Side-chain swaps in a minibinder against a bacterial FtsJ-like RNA-binding methyltransferase

The starting design is a helical minibinder of 67 residues that lays its first helix across a bacterial FtsJ-like RNA-binding methyltransferase. All structures and outcomes here are computed rather than measured, and real binding may differ.

Target sequence: MAKRERIDKLLLERGLAETRARAQALVMAGEVLVGDHRVDKPGQLVDPELPIRLKGEGLRYVSRGALKLEGALDTFGIDPAGLRCVDLGASTGGFTDLLLQRGAEAVWAVDVGYGQLHEKLRQDPRVHSFERVNARTVGLEQLGAEPFDLAVMDLSFISLELVLPAARSLVRPGGQLVMLVKPQFEVGPKDVGNGGVVRDPEKRQEAIDRIADFCRGLRLEVRGIVDSPILGPAGNLEALLWAARIDSQES

Starting binder sequence: MKKIDIEDFLEILEVLFLEGRKKGKVEDIEELAKYYIENEEELEKVLKKYNPEGYDIKEFLKFLKKF

In silico complex, binder last:
């Protein structure tokens, strides 16, 4: 069993801080991540084999959340260049930032909250920010938009089943959706362990399968599912689901 | 007590939601804010559990009230 070591000492040893005092200041400021989880006590014992990094170090996007979509787009081979996209659950704008860096024509950034979108994105003329908008009921008229080529979804605190009907209606026939399936928001309360983590892999898979089946019931063709390349904030292993809107037969 | 940023707030908010839902007290984001604004002792317990140095509870409540 690997011996645990003080995080402040490890920071100094690995050159992430020049002095012990600086290392302690970084830890107390919440700037240090161990295994993607923040540590905030300088003497906290950690597994030295876990990745240790400074918050924001090396990140090309306004938010780590972008890495989830990046992994999915790369694996699925989806190129957003020239596409009109909607980002449901935009938050600080990680998905939006990624889409723009990949050449999206425009992104509608939709979120239930206030003032969360990073200032550089808020000021970008390709970004259409909509705050205090509930993804359960959002429509094209409200957004002032024609149907989108691509919808990306990073939604918390709600099952995708409640949002997918609206999300589907935003995408043109033949258009695409990439959604983050978060098992912690899909399973029943008893299946969520301490710290908000769904640890049972069978319960995780059941949640993913249920969402995939729900998509098919909405005439969304499921094209792929991949694990997120990074854990969610509480440590959950999330999944990215890729679907396409099948031709509508509404009467 | 240190100042909370938006990334920290959102990370903790997920945990608060899931803990509150497990207790049968929270079913959606509106109930989350109402419950923890009205039950500051429970909020403080969760904040200390996931960040033992703690955030200023008043600052966290300010973010909560914006939801």
């Amino acid at each position: 069993m690997a011996k645990r070591e003080r995080i402040d000492k490890l920071l100094l040893e690995r050159g992430l801080a020049e002095t012990r005092a600086r290392a302690q200041a970084l830890v107390m400021a919440g700037e240090v991540l161990v295994g993607d989880h923040r540590v905030d006590k300088p003497g906290q014992l950690v597994d030295p084999e876990l990745p240790i990094r400074l918050k924001g170090e090396g990140l090309r996007y306004v938010s780590r959340g972008a890495l989830k979509l990046e992994g999915a787009l790369d694996t699925f081979g989806i190129d957003p260049a020239g596409l009109r996209c909607v980002d449901l659950g935009a938050s600080t704008g990680g998905f939006t930032d990624l889409l723009l860096q990949r050449g999206a024509e425009a992104v509608w950034a939709v979120d239930v909250g206030y003032g969360q979108l990073h200032e550089k994105l808020r000021q970008d003329p390709r970004v259409h920010s909509f705050e205090r908008v509930n993804a359960r009921t959002v429509g094209l008229e409200q957004l002032g938009a024609e149907p989108f080529d691509l919808a990306v979804m990073d939604l918390s605190f709600i099952s995708l089943e409640l949002v997918l009907p609206a999300a589907r209606s935003l995408v043109r026939p033949g258009g695409q959706l990439v959604m983050l399936v978060k098992p912690q928001f899909e399973v029943g309360p008893k299946d969520v362990g301490n710290g908000g983590v769904v640890r049972d892999p069978e319960k995780r898979q059941e949640a993913i399968d249920r969402i995939a089946d729900f998509c098919r019931g909405l005439r969304l063709e499921v094209r792929g599912i991949v694990d997120s390349p990074i854990l969610g904030p509480a440590g959950n292993l999330e999944a990215l689901l890729w679907a396409a809107r099948i031709d509508s037969q509404e009467s | 007590m240190k100042k909370i940023d938006i990334e920290d707030f959102l990370e903790i908010l997920e945990v608060l939601f899931l803990e509150g839902r497990k207790k049968g007290k929270v079913e959606d984001i509106e109930e989350l804010a109402k419950y923890y604004i009205e039950n500051e002792e429970e909020l403080e317990k969760v904040l200390k559990k996931y960040n033992p140095e703690g955030y200023d509870i008043k600052e966290f409540l300010k973010f909560l009230k914006k939801f």

Binder Leu13, Phe17 and Ile29 gather around target Phe157, while binder Glu14 and Leu18 meet target Gln184 and Phe185. Toward one end of the helix, binder Asp5 and Asp8 form salt bridges with target Lys55. Toward the other, binder Glu19 and Arg21 hydrogen-bond to the target backbone at Gly195 and Val187, respectively. Each design is made from the best so far, called the incumbent.

1. Predicted affinity following E14L/R21F/N51W turns out lower. Binder Leu14 still touches target Gln184 but cannot hydrogen-bond to it as glutamate does. Binder Phe21 gives up the bond to target Val187 and meets target Leu162, while binder Trp51 finds no steady partner. The whole binder sits differently, perhaps because the lost polar contacts help to orient it.

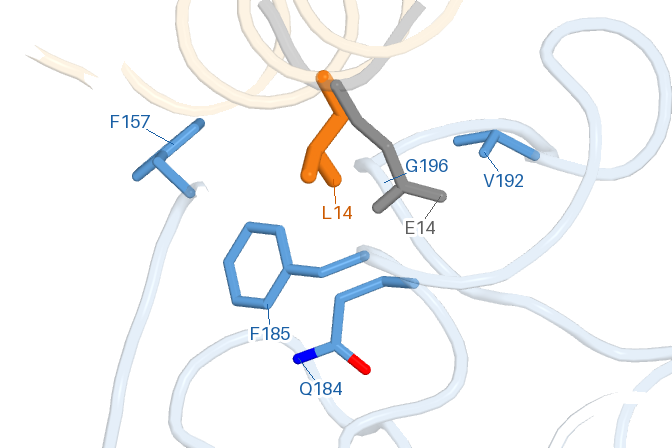
E14L near target Gln184, Phe185 and Val192, with the old binder laid onto the new pose, the old side chain gray, the new one orange and target residues blue. Each close-up shows one of several predicted models, with close polar atoms joined by dashes; the text counts only contacts that most of the models share.

2. Checked in silico, L10R looks like a wash. Binder Leu10 only grazes target Ser91, Thr92 and Gln116, whereas arginine hydrogen-bonds to that serine. The bond may just repay the cost of ordering a long, charged side chain.

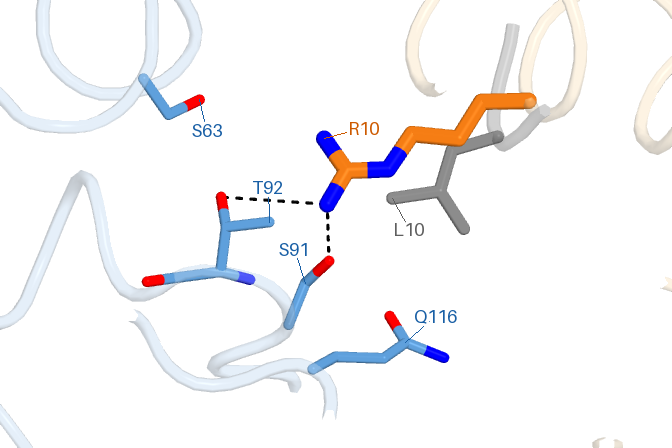
L10R beside target Ser91, Thr92 and Gln116.

3. K2S/F17G/E19K is predicted to bind far more loosely than the incumbent. The binder can no longer be placed reliably, so only the old contacts offer clues: binder Lys2 against target Ala29, binder Phe17 against target Phe157 and Phe185, and binder Glu19 bonded to target Gly195. Glycine removes an aromatic ring and tends to weaken helices, making F17G a plausible but unproven cause.

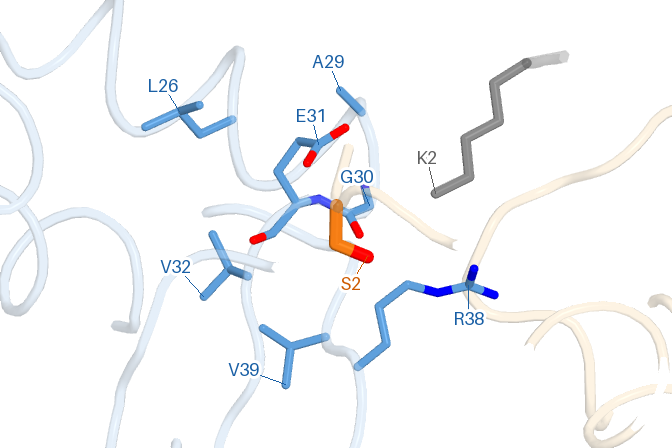
K2S near target Ala29 and Arg38, with the variant laid onto the earlier design's pose.

4. Against the incumbent, E7L/E14D/Y55W is computed to be far worse, and its placement is uncertain. Binder Glu7 has little contact to lose, but binder Glu14 and Tyr55 hydrogen-bond to target Gln184 and Arg38, respectively. Aspartate keeps the charge of glutamate with one carbon less, so it may fall short of its partner.

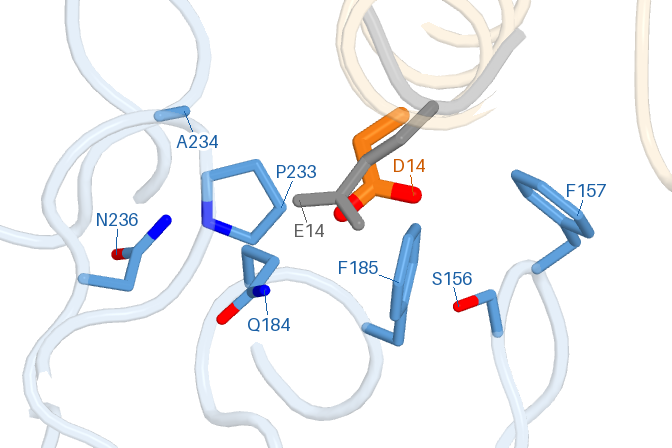
E14D among target Gln184, Phe185 and Pro233.

5. Under E7Y/L13I/P52L, predicted affinity moves sharply downward, and no dependable arrangement emerges. In the incumbent, binder Leu13 rests on target Phe157, while binder Glu7 and Pro52 are peripheral. Isoleucine branches close to the backbone and may fit that ring poorly, or losing proline may reshape the binder's loop.

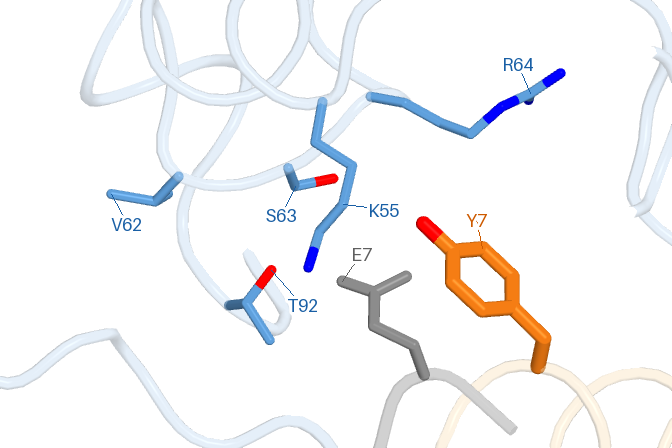
E7Y near target Lys55, Ser63 and Arg64.

6. Predicted affinity following D5S/D8E/L10K is essentially unchanged. Binder positions 5 and 8 lose their salt bridges to target Lys55, and the latter also leaves target Arg38. Meanwhile, binder Lys10 hydrogen-bonds to target Ser91 and Gln116. These gains and losses may offset each other.

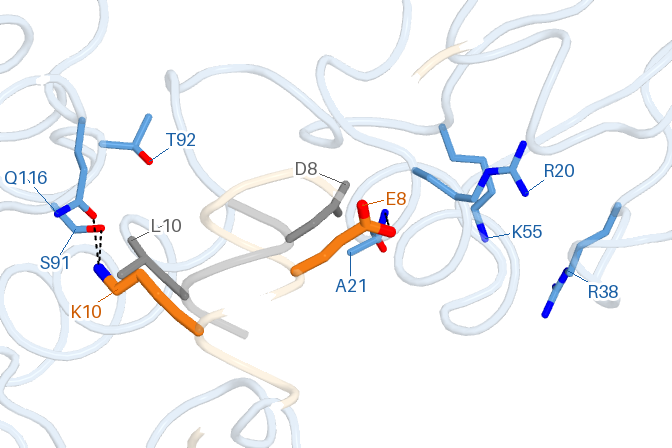
L10K and D8E with target Arg38, Lys55, Ser91 and Gln116.

7. Checked in silico, E53D looks neutral. Neither acid at this binder loop position holds a steady contact with the target. A new hydrogen bond from binder Glu7 to target Ser63 brings no evident benefit.

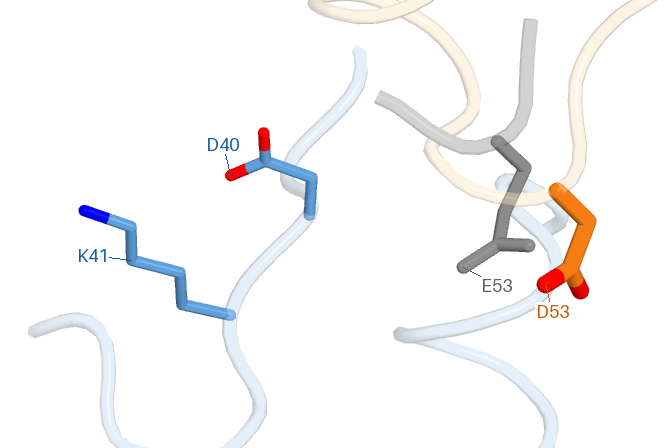
E53D near target Asp40 and Lys41.

8. E11S/R21H/Y55M is expected to bind on a par with the incumbent. Binder Ser11 scarcely reaches target Pro233, which glutamate leans on, and binder Met55 loses the hydrogen bond to target Arg38. Binder His21 trades the bond to target Val187 for contact with target Pro189. The surrendered contacts appear dispensable or replaceable.

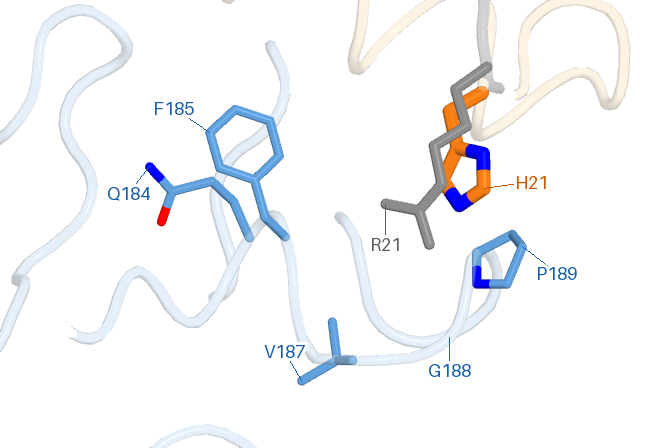
R21H beside target Val187, Gly188 and Pro189.

9. Relative to the incumbent, E11M/I12E/L13M computes as about equivalent. Binder Met11 and Met13 preserve the contacts with target Pro233 and Phe157, respectively, and binder position 12 stays off the interface. Flexible methionine probably supplies much the same nonpolar surface as the side chains it replaces.

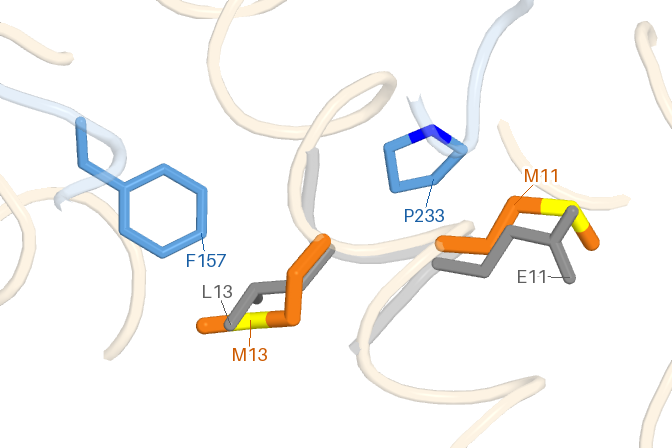
E11M and L13M with target Pro233 and Phe157.

10. Under R21Q, predicted affinity moves upward, and this design becomes the incumbent. Binder Gln21 loses the backbone bond to target Val187 and merely brushes target Pro189, so its own contacts do not explain the gain. The benefit may be indirect, since binder Val15 now meets target Gly195 and binder Phe67 reaches target Phe157.

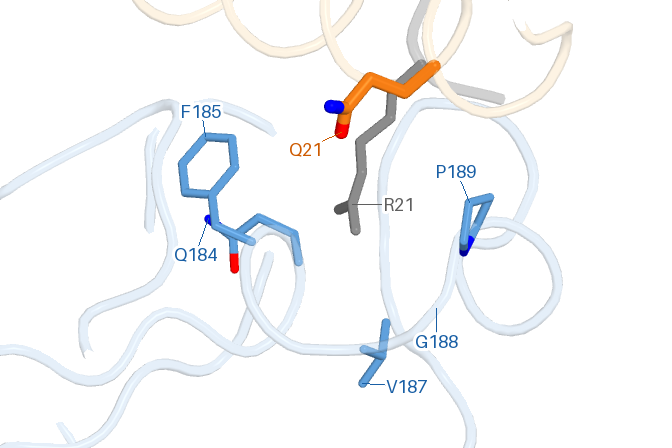
R21Q beside target Val187, Gly188 and Pro189.

11. Predicted affinity following L10R, now on the Gln21 binder, turns out lower. Arginine again bonds to target Ser91, replacing a leucine that skims target Pro233, but binder Phe67 leaves target Phe157. That contact is absent from the starting design, which may be why the same swap costs nothing there.

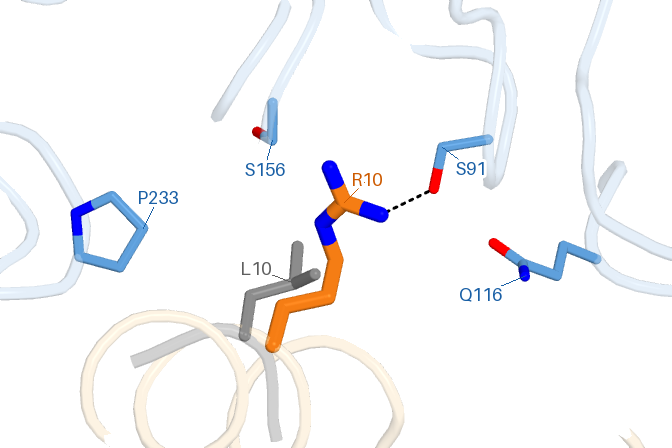
L10R with target Ser91, Gln116 and Pro233.

12. Checked in silico, I12L/Q21Y/K22R looks like an upgrade, and all three swaps are carried forward. The binder shifts, and its Tyr21 hydrogen-bonds to the target's Val187 backbone while lying against target Gly188, Pro189 and Val192. Where binder Lys22 bonds to the backbone of target Val192, arginine lies along that residue and bonds to target Asn194. Binder position 12 remains out of contact. Broader coverage of this target loop probably helps, although no single swap can take the credit.

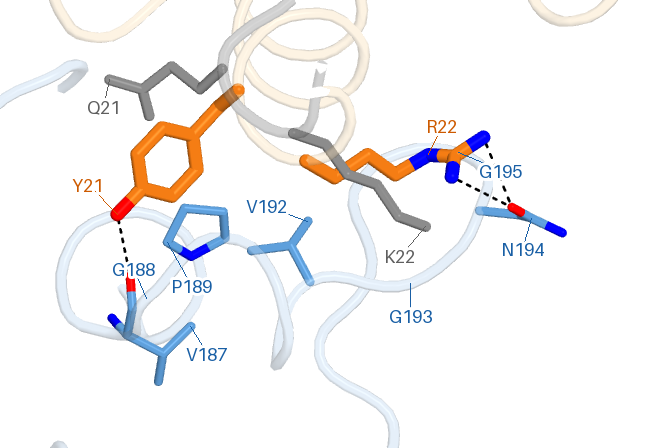
K22R and Q21Y with target Val187, Pro189, Val192 and Asn194.

13. E14Q/Y21R/G24A is predicted to bind much more loosely than the incumbent, with no trustworthy placement. The swaps neutralize binder Glu14, the partner of target Gln184, and remove the ring covering target Pro189. Binder Gly24 has no steady target contact, but its loop may need glycine's flexibility. Any of these could contribute.

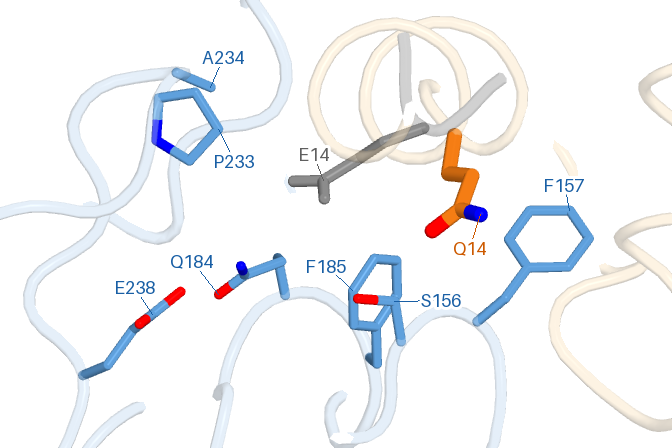
E14Q among target Gln184, Phe185, Pro233 and Glu238.

14. Against the incumbent, Y21R alone is computed to be worse. Binder Arg21 bonds to the target backbone at Gln184 and Val187 and still touches Pro189, but loses tyrosine's contact with target Gly188 and Val192. Binder Arg22 also slips off that valine. Surface fit seems to matter more here than added hydrogen bonds. The loss is smaller than in design 13, suggesting that E14Q, G24A or both do further harm there.

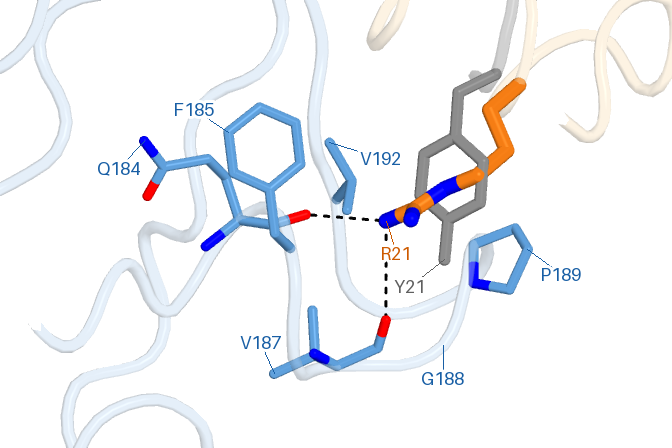
Y21R with target Gln184, Val187, Pro189 and Val192.

15. Under L10R/K23E/A33V, predicted affinity hardly moves. In place of leucine's glancing contacts, binder Arg10 hydrogen-bonds to target Ser91 and Gln116 and forms a salt bridge with target Asp111. The other swaps lie off the interface. Stripping water from these polar groups may cost as much as their pairing returns.

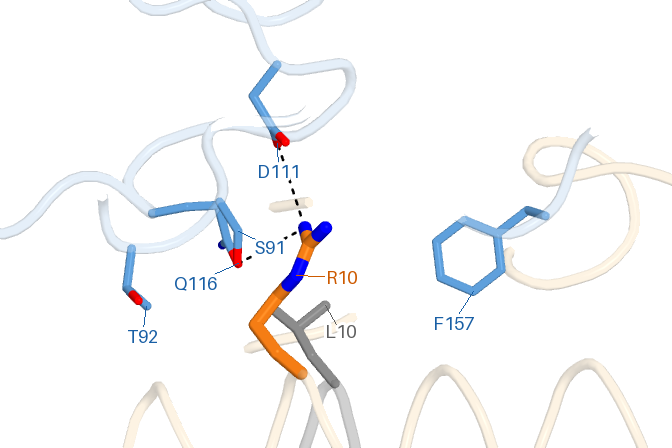
L10R with target Ser91, Asp111 and Gln116.

16. Predicted affinity following D8E/L32A/Y55V turns out higher, making this the incumbent. The longer acid at binder position 8 switches its salt bridge from target Lys55 to target Arg38, whose backbone gains a hydrogen bond from binder Glu53. Binder positions 32 and 55 have no steady target contact before or after. Engaging the arginine may help, but D8E forms no such bridge in design 6, so the accompanying swaps may matter too.

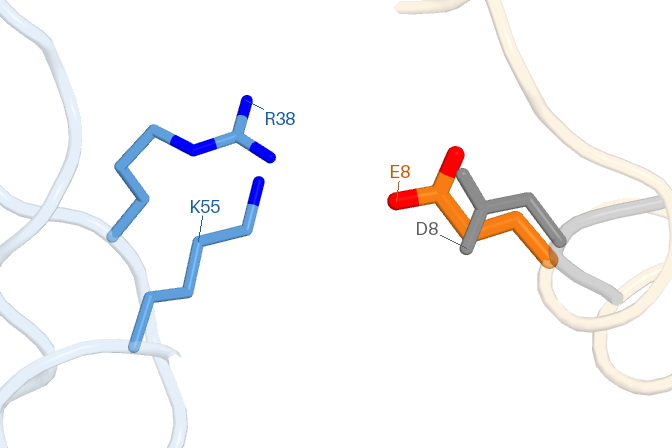
D8E with target Arg38 and Lys55.

17. Checked in silico, L13I/E19L/E53Q looks like a downgrade. Binder Ile13 draws away from target Phe157, and binder Gln53 loses the bond to target Arg38. Binder Leu19 still touches target Gly195 but cannot hydrogen-bond to it, and binder Tyr50 loses its bond there too. The cost may be spread across these sites.

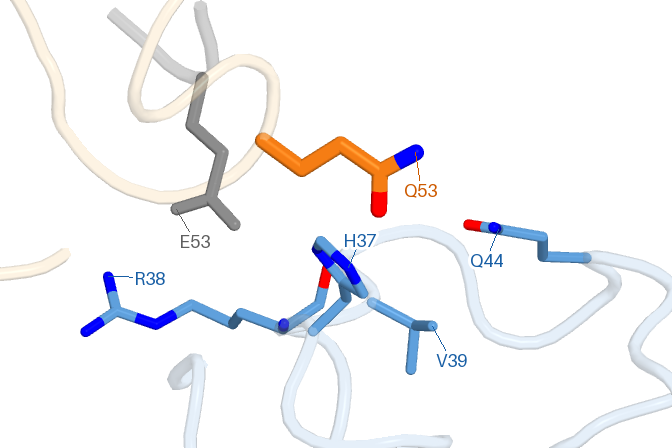
E53Q near target His37, Arg38 and Val39.

18. R22L is predicted to bind far more loosely than the incumbent. Leucine touches target Pro189 and Val192 but gives up arginine's contact with target Gly193 and hydrogen bond to target Asn194. Binder Leu18 also leaves target Val192, and binder Glu19 leaves target Gly195. This lone swap suggests that arginine's reach and polar tip hold the loop against neighboring binder residues.

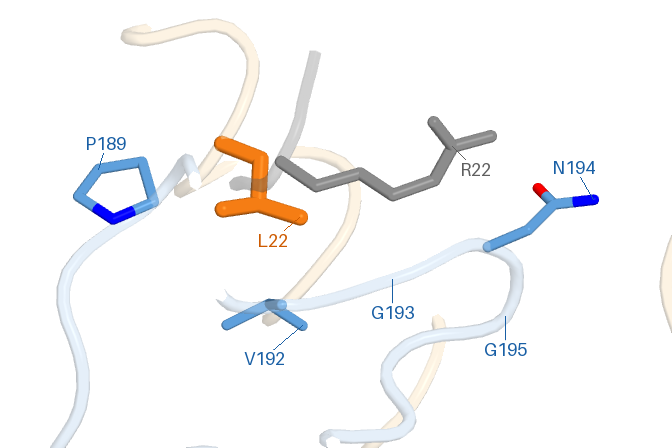
R22L with target Pro189, Val192, Gly193 and Asn194.

Design 16 is the best overall. It carries D8E/I12L/R21Y/K22R/L32A/Y55V and is predicted to be far better than the start, with a confidently modelled interface.

Final binder sequence: MKKIDIEEFLELLEVLFLEGYRKGKVEDIEEAAKYYIENEEELEKVLKKYNPEGVDIKEFLKFLKKF

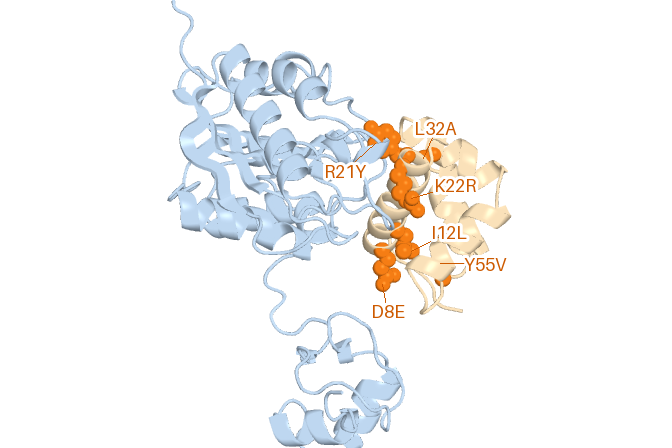
The whole final complex, with the target pale blue, the binder pale orange and side chains that differ from the start as orange spheres.

For this target, the predictions favor a nonpolar center, with binder Leu13, Phe17, Leu18 and Ile29 covering target Phe157 and Phe185. Beside it, binder Glu14 bonds to target Gln184, and binder Glu19 and Tyr50 bond to the backbone of target Gly195. Single swaps give the clearest support to binder Tyr21 and Arg22, a broad ring and a long hydrogen-bond donor that cover the target from Val187 to Asn194. Acids at binder positions 8 and 53 appear to suit target Arg38, on less direct evidence.

The predictions disfavor arginine at binder position 21 and especially leucine at 22, and show no gain from a positive charge at 10. Replacing binder Glu14, Phe17 or Glu19, or putting isoleucine at 13, also looks risky, although those swaps appear only in combination with others.